# Minibinder variants against a host attachment protein

The target was a host attachment protein from Pseudomonadota, possibly a single domain of it.

Target sequence: MLSSKTLILITDSKVAKFYSSKGSHVQDLLKSIAAEKWWKMLIQKGRDNFFHKMGVSSHFFDPHHEAKENERRSFSLEIKYTLKNVLKSYPADCIVIFSEPKMLGELRKNLASEFKALIHKEINKDLTHCTLQEISGYLRNV

Starting binder: DSIRIKVMVELLKEKLRALEKKPPSKRAPIIEELKPIIEKVVEKADDEDGKELQKLFEKVKNSQ

The two are predicted to dock like this:
């Protein structure tokens, strides 16, 4: 049975949504964040100075393969720090995670040490397109 | 944005720890690419994160 103060984290590789829930009844969307490549802009500004002074290859952040993996990794860390902030204003004692497979793998790596005691369940489903009623339906079977 | 800077600090620390595991001859070009990025991030990070990141960078530069 879920706590009366539960946080529902719903993610895929593009969006993360943080919901409040009273038991299995989803109440409010507390926060929504979208994946963006903001880190490329910061790295490119540093690379501009780097290229000007040093003339060295820019292979460090490969834009083809590693850009997609870096996007998921960067987003999972952004979710971690967002979760810390959300928990300050909504101090849930129970977390349920719904996530698509690759994103869930990244979240496990980043959340395990700090939030393991709070994480009640991790469900391998992408519910980012679901209504509050549908999410509540899934929670009743947790 | 303080969250995004914290994310970059974590990513750079991970890259530096991975670089520690490489032979020194393989590190040098990567260290040179990282230097301006480290300096930019340290400038924007809070004091604790900046000191920690700089310390790890110096450790990796000076290790075998």
């Amino acid at each position: 049975m879920l706590s009366s103060k539960t946080l529902i984290l719903i993610t895929d590789s593009k969006v993360a949504k943080f919901y409040s829930s009273k038991g299995s009844h989803v109440q409010d969307l507390l926060k929504s964040i979208a994946a963006e490549k903001w880190w490329k802009m910061l790295i490119q500004k540093g690379r501009d100075n780097f290229f000007h002074k040093m003339g060295v290859s820019s292979h460090f952040f490969d834009p083809h393969h590693e850009a997609k993996e870096n996007e998921r990794r960067s987003f999972s860390l952004e979710i971690k720090y967002t979760l810390k902030n959300v928990l300050k204003s909504y101090p849930a004692d129970c977390i349920v995670i719904f996530s698509e497979p690759k994103m869930l793998g990244e979240l496990r790596k980043n959340l395990a040490s700090e939030f393991k005691a709070l994480i009640h369940k991790e469900i391998n489903k992408d519910l980012t397109h679901c209504t509050l009623q549908e999410i509540s339906g899934y929670l009743r079977n947790v | 944005d303080s969250i995004r800077i914290k994310v970059m600090v974590e990513l750079l620390k991970e890259k530096l720890r991975a670089l520690e595991k490489k032979p020194p001859s393989k590190r040098a070009p990567i260290i040179e690419e990282l230097k301006p990025i480290i300096e930019k991030v340290v400038e924007k990070a809070d004091d604790e994160d900046g000191k920690e990141l700089q310390k790890l960078f110096e450790k990796v530069k000076n290790s075998q």

All structures and binding effects here are model predictions, and experiments might show otherwise.

## 1. I3V

The binder's I3, in helix 1, lay against target E78 and Y81. Placed in the starting design, I3V left predicted binding about where it was, and was not kept. The pose shifted, but valine reached the same residues, suggesting that isoleucine's extra carbon added little.

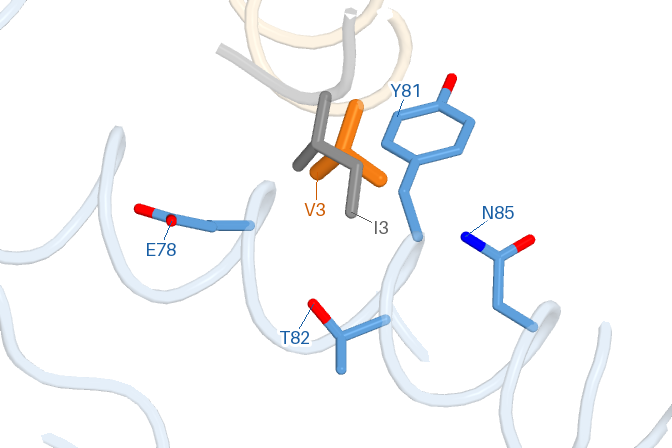
I3V beside target E78, Y81, T82 and N85, with the old side chain gray, the new one orange and target residues blue. Throughout, dashed lines are the polar contacts of just the one model drawn; the text goes by what most predictions agree on, which may be fewer bonds.

## 2. V7A

V7, in binder helix 1, touched target W38, L77 and E78. The V7A variant seemed, in the model, to bind about as strongly as the starting design, and was set aside. Alanine lost W38 but retained L77 and E78, so a methyl group appeared sufficient here.

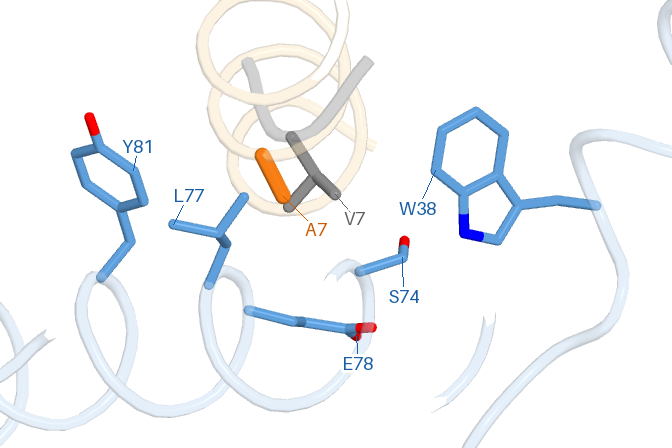
V7A with target W38, L77, E78 and Y81.

## 3. I3T, I5L

Binder helix 1 was altered by I3T, at the contact with target E78 and Y81, and I5L, which had no steady partner. The predicted grip loosened, and both were dropped. No reliable pose emerged. Polar threonine may have suited the ring of Y81 less well than similarly sized valine, though I5L could also have contributed.

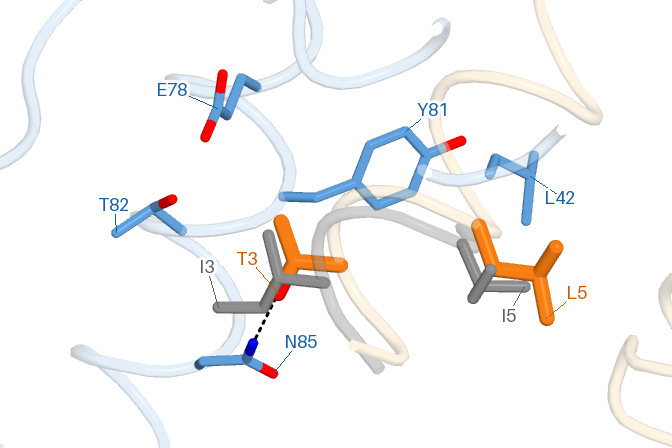
I3T and I5L with target L42, E78, Y81, T82 and N85.

## 4. V7L, M8I, K40V

Binder V7 met target W38, L77 and E78, M8 met W39, L42 and I43, and K40, in helix 2, met L42. With V7L, M8I and K40V, predicted affinity fell sharply, and the variant was discarded. Its placement was uncertain. Leucine may have crowded position 7, or the branched replacements may have lacked the reach of methionine and lysine.

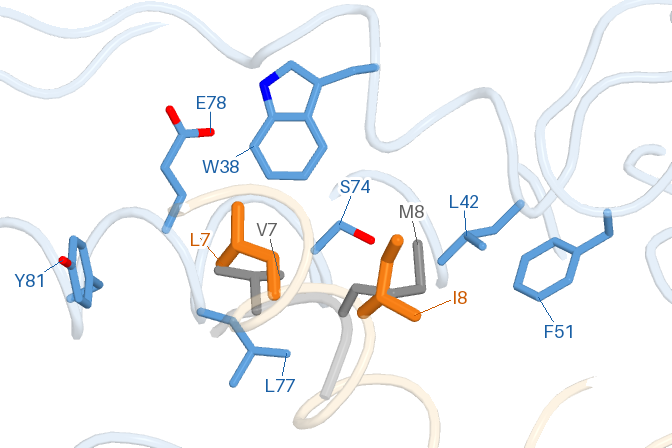
V7L and M8I with target W38, L42, L77, E78 and Y81.

## 5. L34F

L34, in binder helix 2, rested on target F60. Introducing L34F left computed binding essentially unchanged, and the starting design stayed in place. Phenylalanine found no consistent partner, which suggested that the original F60 contact mattered little.

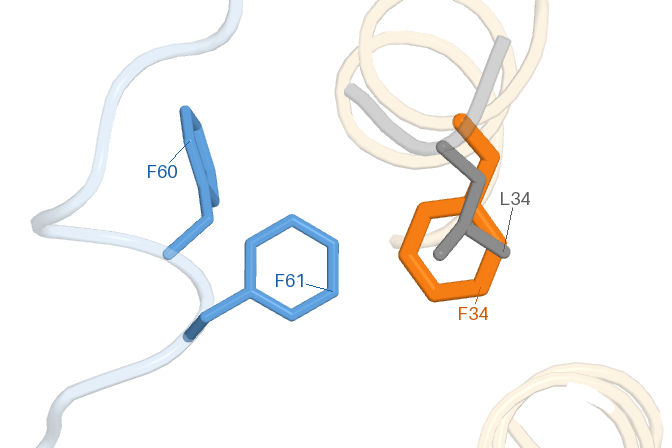
L34F near target F60 and F61.

## 6. V7G, E33F

V7G removed the binder side chain facing target W38, L77 and E78, while E33F replaced a helix 2 glutamate hydrogen-bonded to the backbone of target F60. The variant was predicted to bind far less strongly than the starting design and was dropped. It had no dependable pose. Glycine offers no side-chain packing and can destabilize helices, but its effect could not be separated from the phenylalanine's.

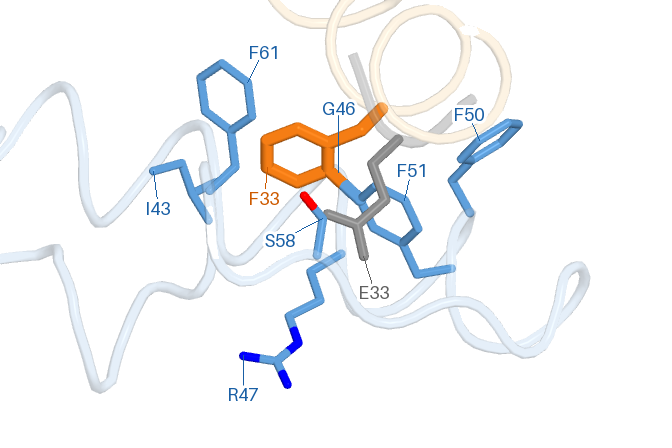
E33F with target I43, R47, F50, F51, S58 and F61.

## 7. M8L

The binder was altered by M8L, where methionine in helix 1 touched target W39, L42 and I43. Its modelled grip stayed much the same, and the mutation was not retained. Leucine lay against W38 and L42 instead, apparently trading one hydrophobic fit for a comparable one.

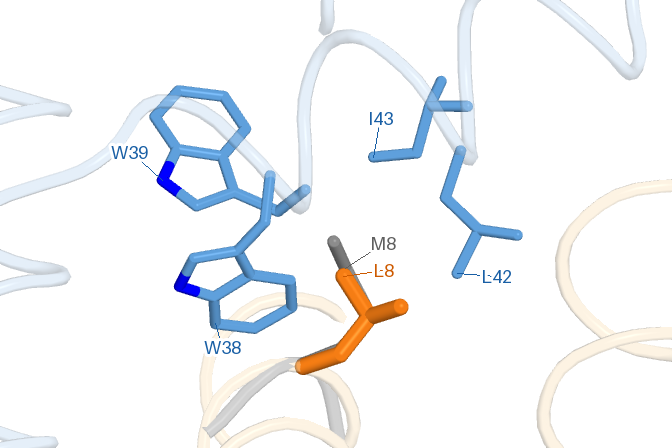
M8L with target W38, W39, L42 and I43.

## 8. I3V, V7A, K40R

This variant combined I3V, facing target E78 and Y81, V7A, facing W38, L77 and E78, and K40R, facing L42. Predicted affinity increased, and all three were carried forward in the best design so far.

In a shifted pose, V3 kept its partners and A7 kept L77 and E78. Binder R40 hydrogen-bonded to the backbone of target L42, lay against L42, Q44 and F50, and formed a salt bridge with D48. Binder R4 gained a hydrogen bond to the backbone of target A34. Since I3V and V7A had each been neutral, arginine's broad, charged tip was a plausible contributor, but K40R was never tested alone and the mutations may have acted together.

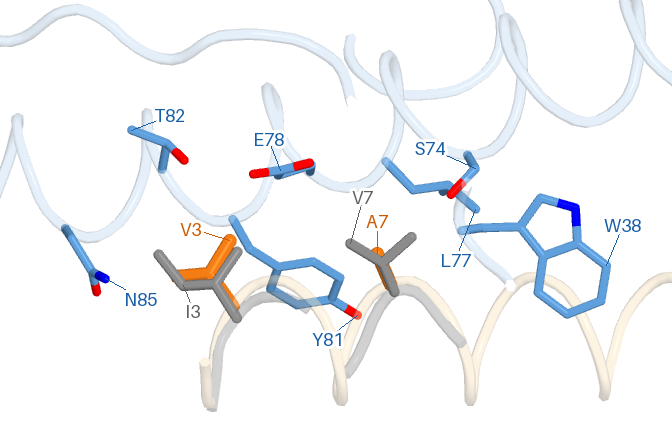
V7A and I3V with target W38, L77, E78 and Y81.

## 9. E10I, K44F

Binder E10, in helix 1, touched target L77, paired with K80 and hydrogen-bonded to Y81. K44, in helix 2, only grazed target M41. Placed in the best design so far, E10I and K44F shifted predicted binding very unfavorably and were rejected. No trustworthy pose remained. Both exchanged a charge for a hydrophobic group, and isoleucine could not have made glutamate's polar bonds, possibly explaining part of the loss.

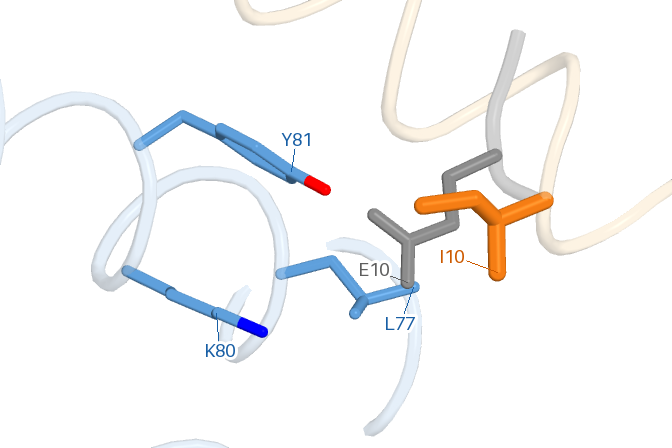
E10I with target L77, K80 and Y81.

## 10. R4Y, L11M, I37W

In binder helix 1, R4 formed salt bridges with target E36 and E78 and bonded to the A34 backbone, while L11 touched R73. I37, in helix 2, met target W38, M54 and F60. The R4Y, L11M and I37W variant was predicted to bind much less strongly than the best design so far, and was discarded. Its position was unresolved. Likely liabilities included losing a positive charge between two glutamates and forcing tryptophan into an occupied space.

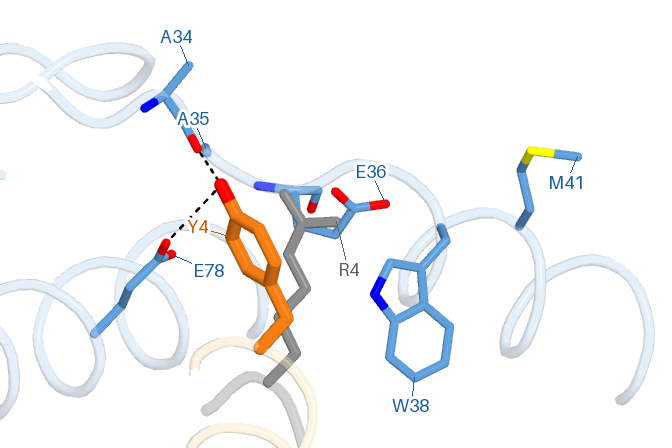
R4Y with target A34, E36, W38, M41 and E78.

## 11. V3F

The binder was altered by V3F, at the helix 1 site touching target E78 and Y81. Its predicted grip tightened, making this the best design so far.

Phenylalanine lay across target Y81, T82 and N85, probably covering more of that helix than valine or isoleucine could. Binder L11 gained target N70, and L12 gained W38 and F60. The improvement came even though binder E10 lost its polar bonds to K80 and Y81, so those appeared dispensable in this variant.

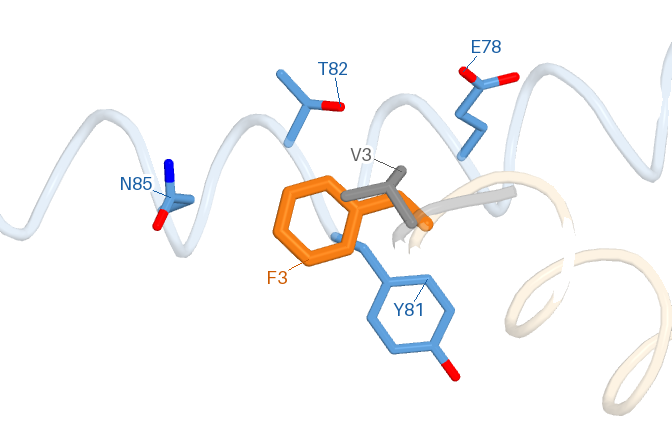
V3F with target E78, Y81, T82 and N85.

## 12. M8R, E33R

Binder M8 now touched target W38 and M41, while E33 hydrogen-bonded to S58 and the backbone of H59 and F60. As a result of M8R and E33R, computed affinity rose, and the pair was adopted in the best design so far.

The pose shifted. R8 retained target W38 and formed a salt bridge with E36, while R33 lay against I43 and F61 and paired with E66. Binder L11 and L12 both gained target W39. Arginine may have suited these sites because its stem can rest on hydrophobic groups while its tip reaches a carboxylate, though neither mutation was tried separately.

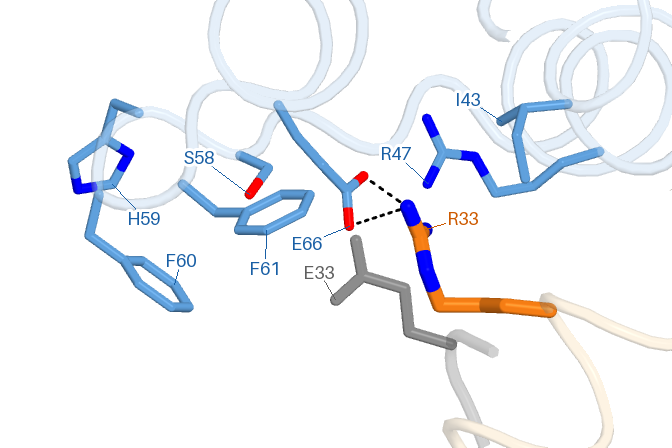
E33R with target I43, S58, H59, F60, F61 and E66.

## 13. R4N, E10M, K15N

In binder helix 1, R4 engaged target A34, E36 and E78, E10 touched L77, and K15 lay against W39 while hydrogen-bonding to N70. Introducing R4N, E10M and K15N moved predicted binding sharply downward, and none was kept. The complex could not be modelled with confidence. Short, neutral asparagine probably could not replace the reach and charge of either basic residue, but the individual effects were unknown.

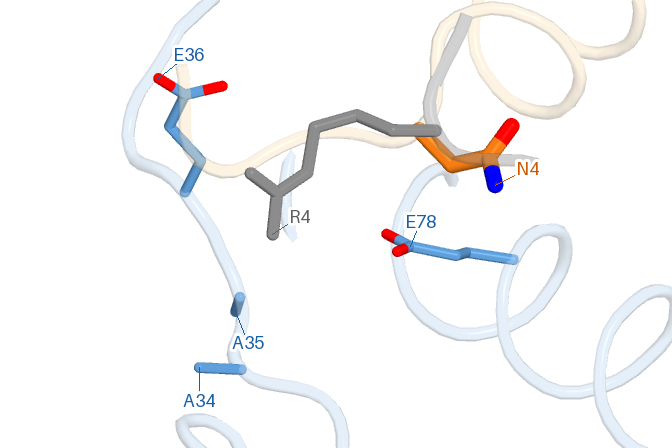
R4N, with the variant laid onto the earlier design's pose, beside target A34, A35, E36 and E78.

## 14. A7W, R8F, R33M

Binder A7 sat against target L77, E78 and Y81, while R8 and R33 paired with target E36 and E66, respectively. The A7W, R8F and R33M variant appeared, computationally, to bind far more weakly than the best design so far, and was dropped. No convincing pose was found. Tryptophan may have been too bulky for alanine's space, and the other replacements could not form salt bridges.

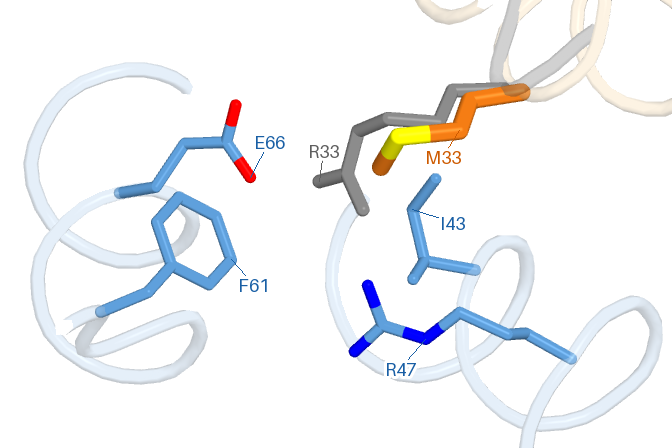
R33M, with the variant laid onto the earlier design's pose, beside target I43, R47, F61 and E66.

## 15. L34Q

The binder was altered by L34Q, where leucine in helix 2 now rested on target W39. Its modelled grip loosened, so leucine stayed.

Glutamine hydrogen-bonded to the backbone of target S58 and F60 in a shifted pose. Binder F3 lost N85, A7 lost Y81 and L11 lost W39. The new polar bonds apparently did not make up for the packing lost along helix 1.

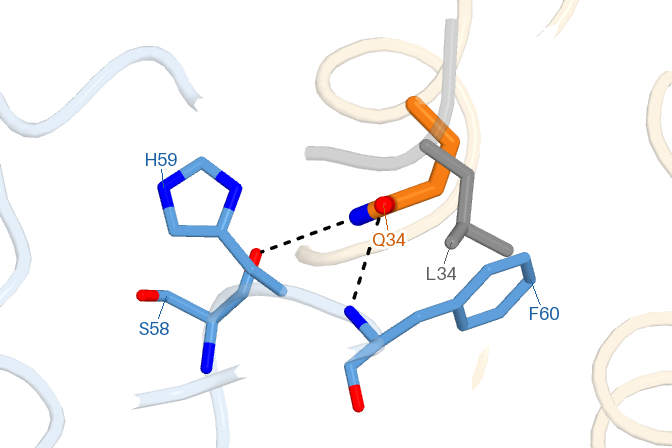
L34Q, with the old binder laid onto the new pose, beside target S58, H59 and F60.

## 16. A7I, L12M

In binder helix 1, A7 faced target L77, E78 and Y81, and L12 touched W39. With A7I and L12M, predicted affinity dropped steeply, and both were rejected. The pose was unreliable. Isoleucine may have held the binder away from the target helix, although L12M could have shared responsibility.

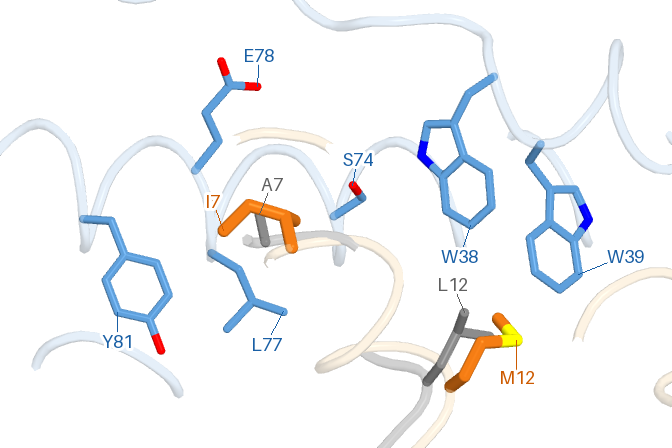
A7I and L12M with target W38, W39, L77, E78 and Y81.

## 17. R33G

R33, in binder helix 2, touched target I43 and F61 and paired with E66. Placed in the best design so far, R33G left predicted binding roughly where it was, and was not adopted. Glycine only brushed F61, which binder P29 now contacted. The E66 salt bridge thus seemed unnecessary, hinting that the gain in variant 12 came from M8R or from removing E33.

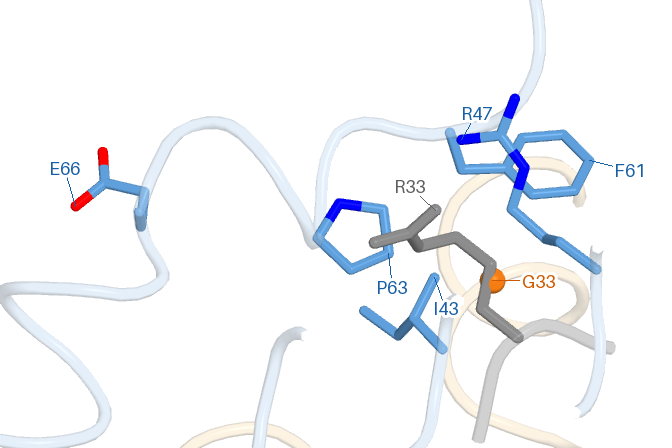
R33G with target I43, F61, P63 and E66.

## The final design and what the target favors

Variant 12 was the best overall, differing from the start by I3F, V7A, M8R, E33R and K40R. It had a confidently modelled interface and far better predicted binding than the starting design.

Final binder: DSFRIKARVELLKEKLRALEKKPPSKRAPIIERLKPIIERVVEKADDEDGKELQKLFEKVKNSQ

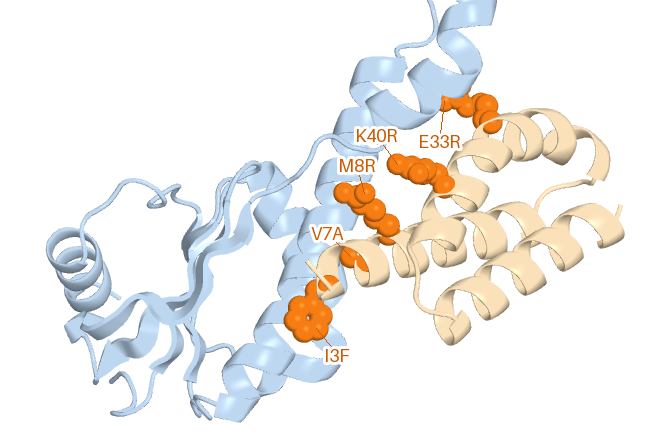
The final complex, with the target pale blue, the binder pale orange and side chains that differ from the start as orange spheres.

The predictions favored an interface carried mainly by binder helix 1. The clearest preference was for phenylalanine at position 3, against target Y81, T82 and N85. Position 7 suited a small side chain, alanine in the final design, beside L77, E78 and Y81. Arginines at 4 and 8 complemented target E78 and E36, while binder E14 paired with R73 and K15 bonded to N70.

Binder L11, L12, L34 and I37 gathered around target W39, with L11 and I37 also covering W38, so the models favored keeping these positions hydrophobic. Position 33 tolerated losing its side chain, and R40 ended with only its contact to target L42.

The predictions argued against glutamine at 34. More tentatively, since these appeared only in combinations, they disfavored threonine at 3, glycine or anything larger than valine at 7, loss of the positive charge at 4, and hydrophobic replacements for E10.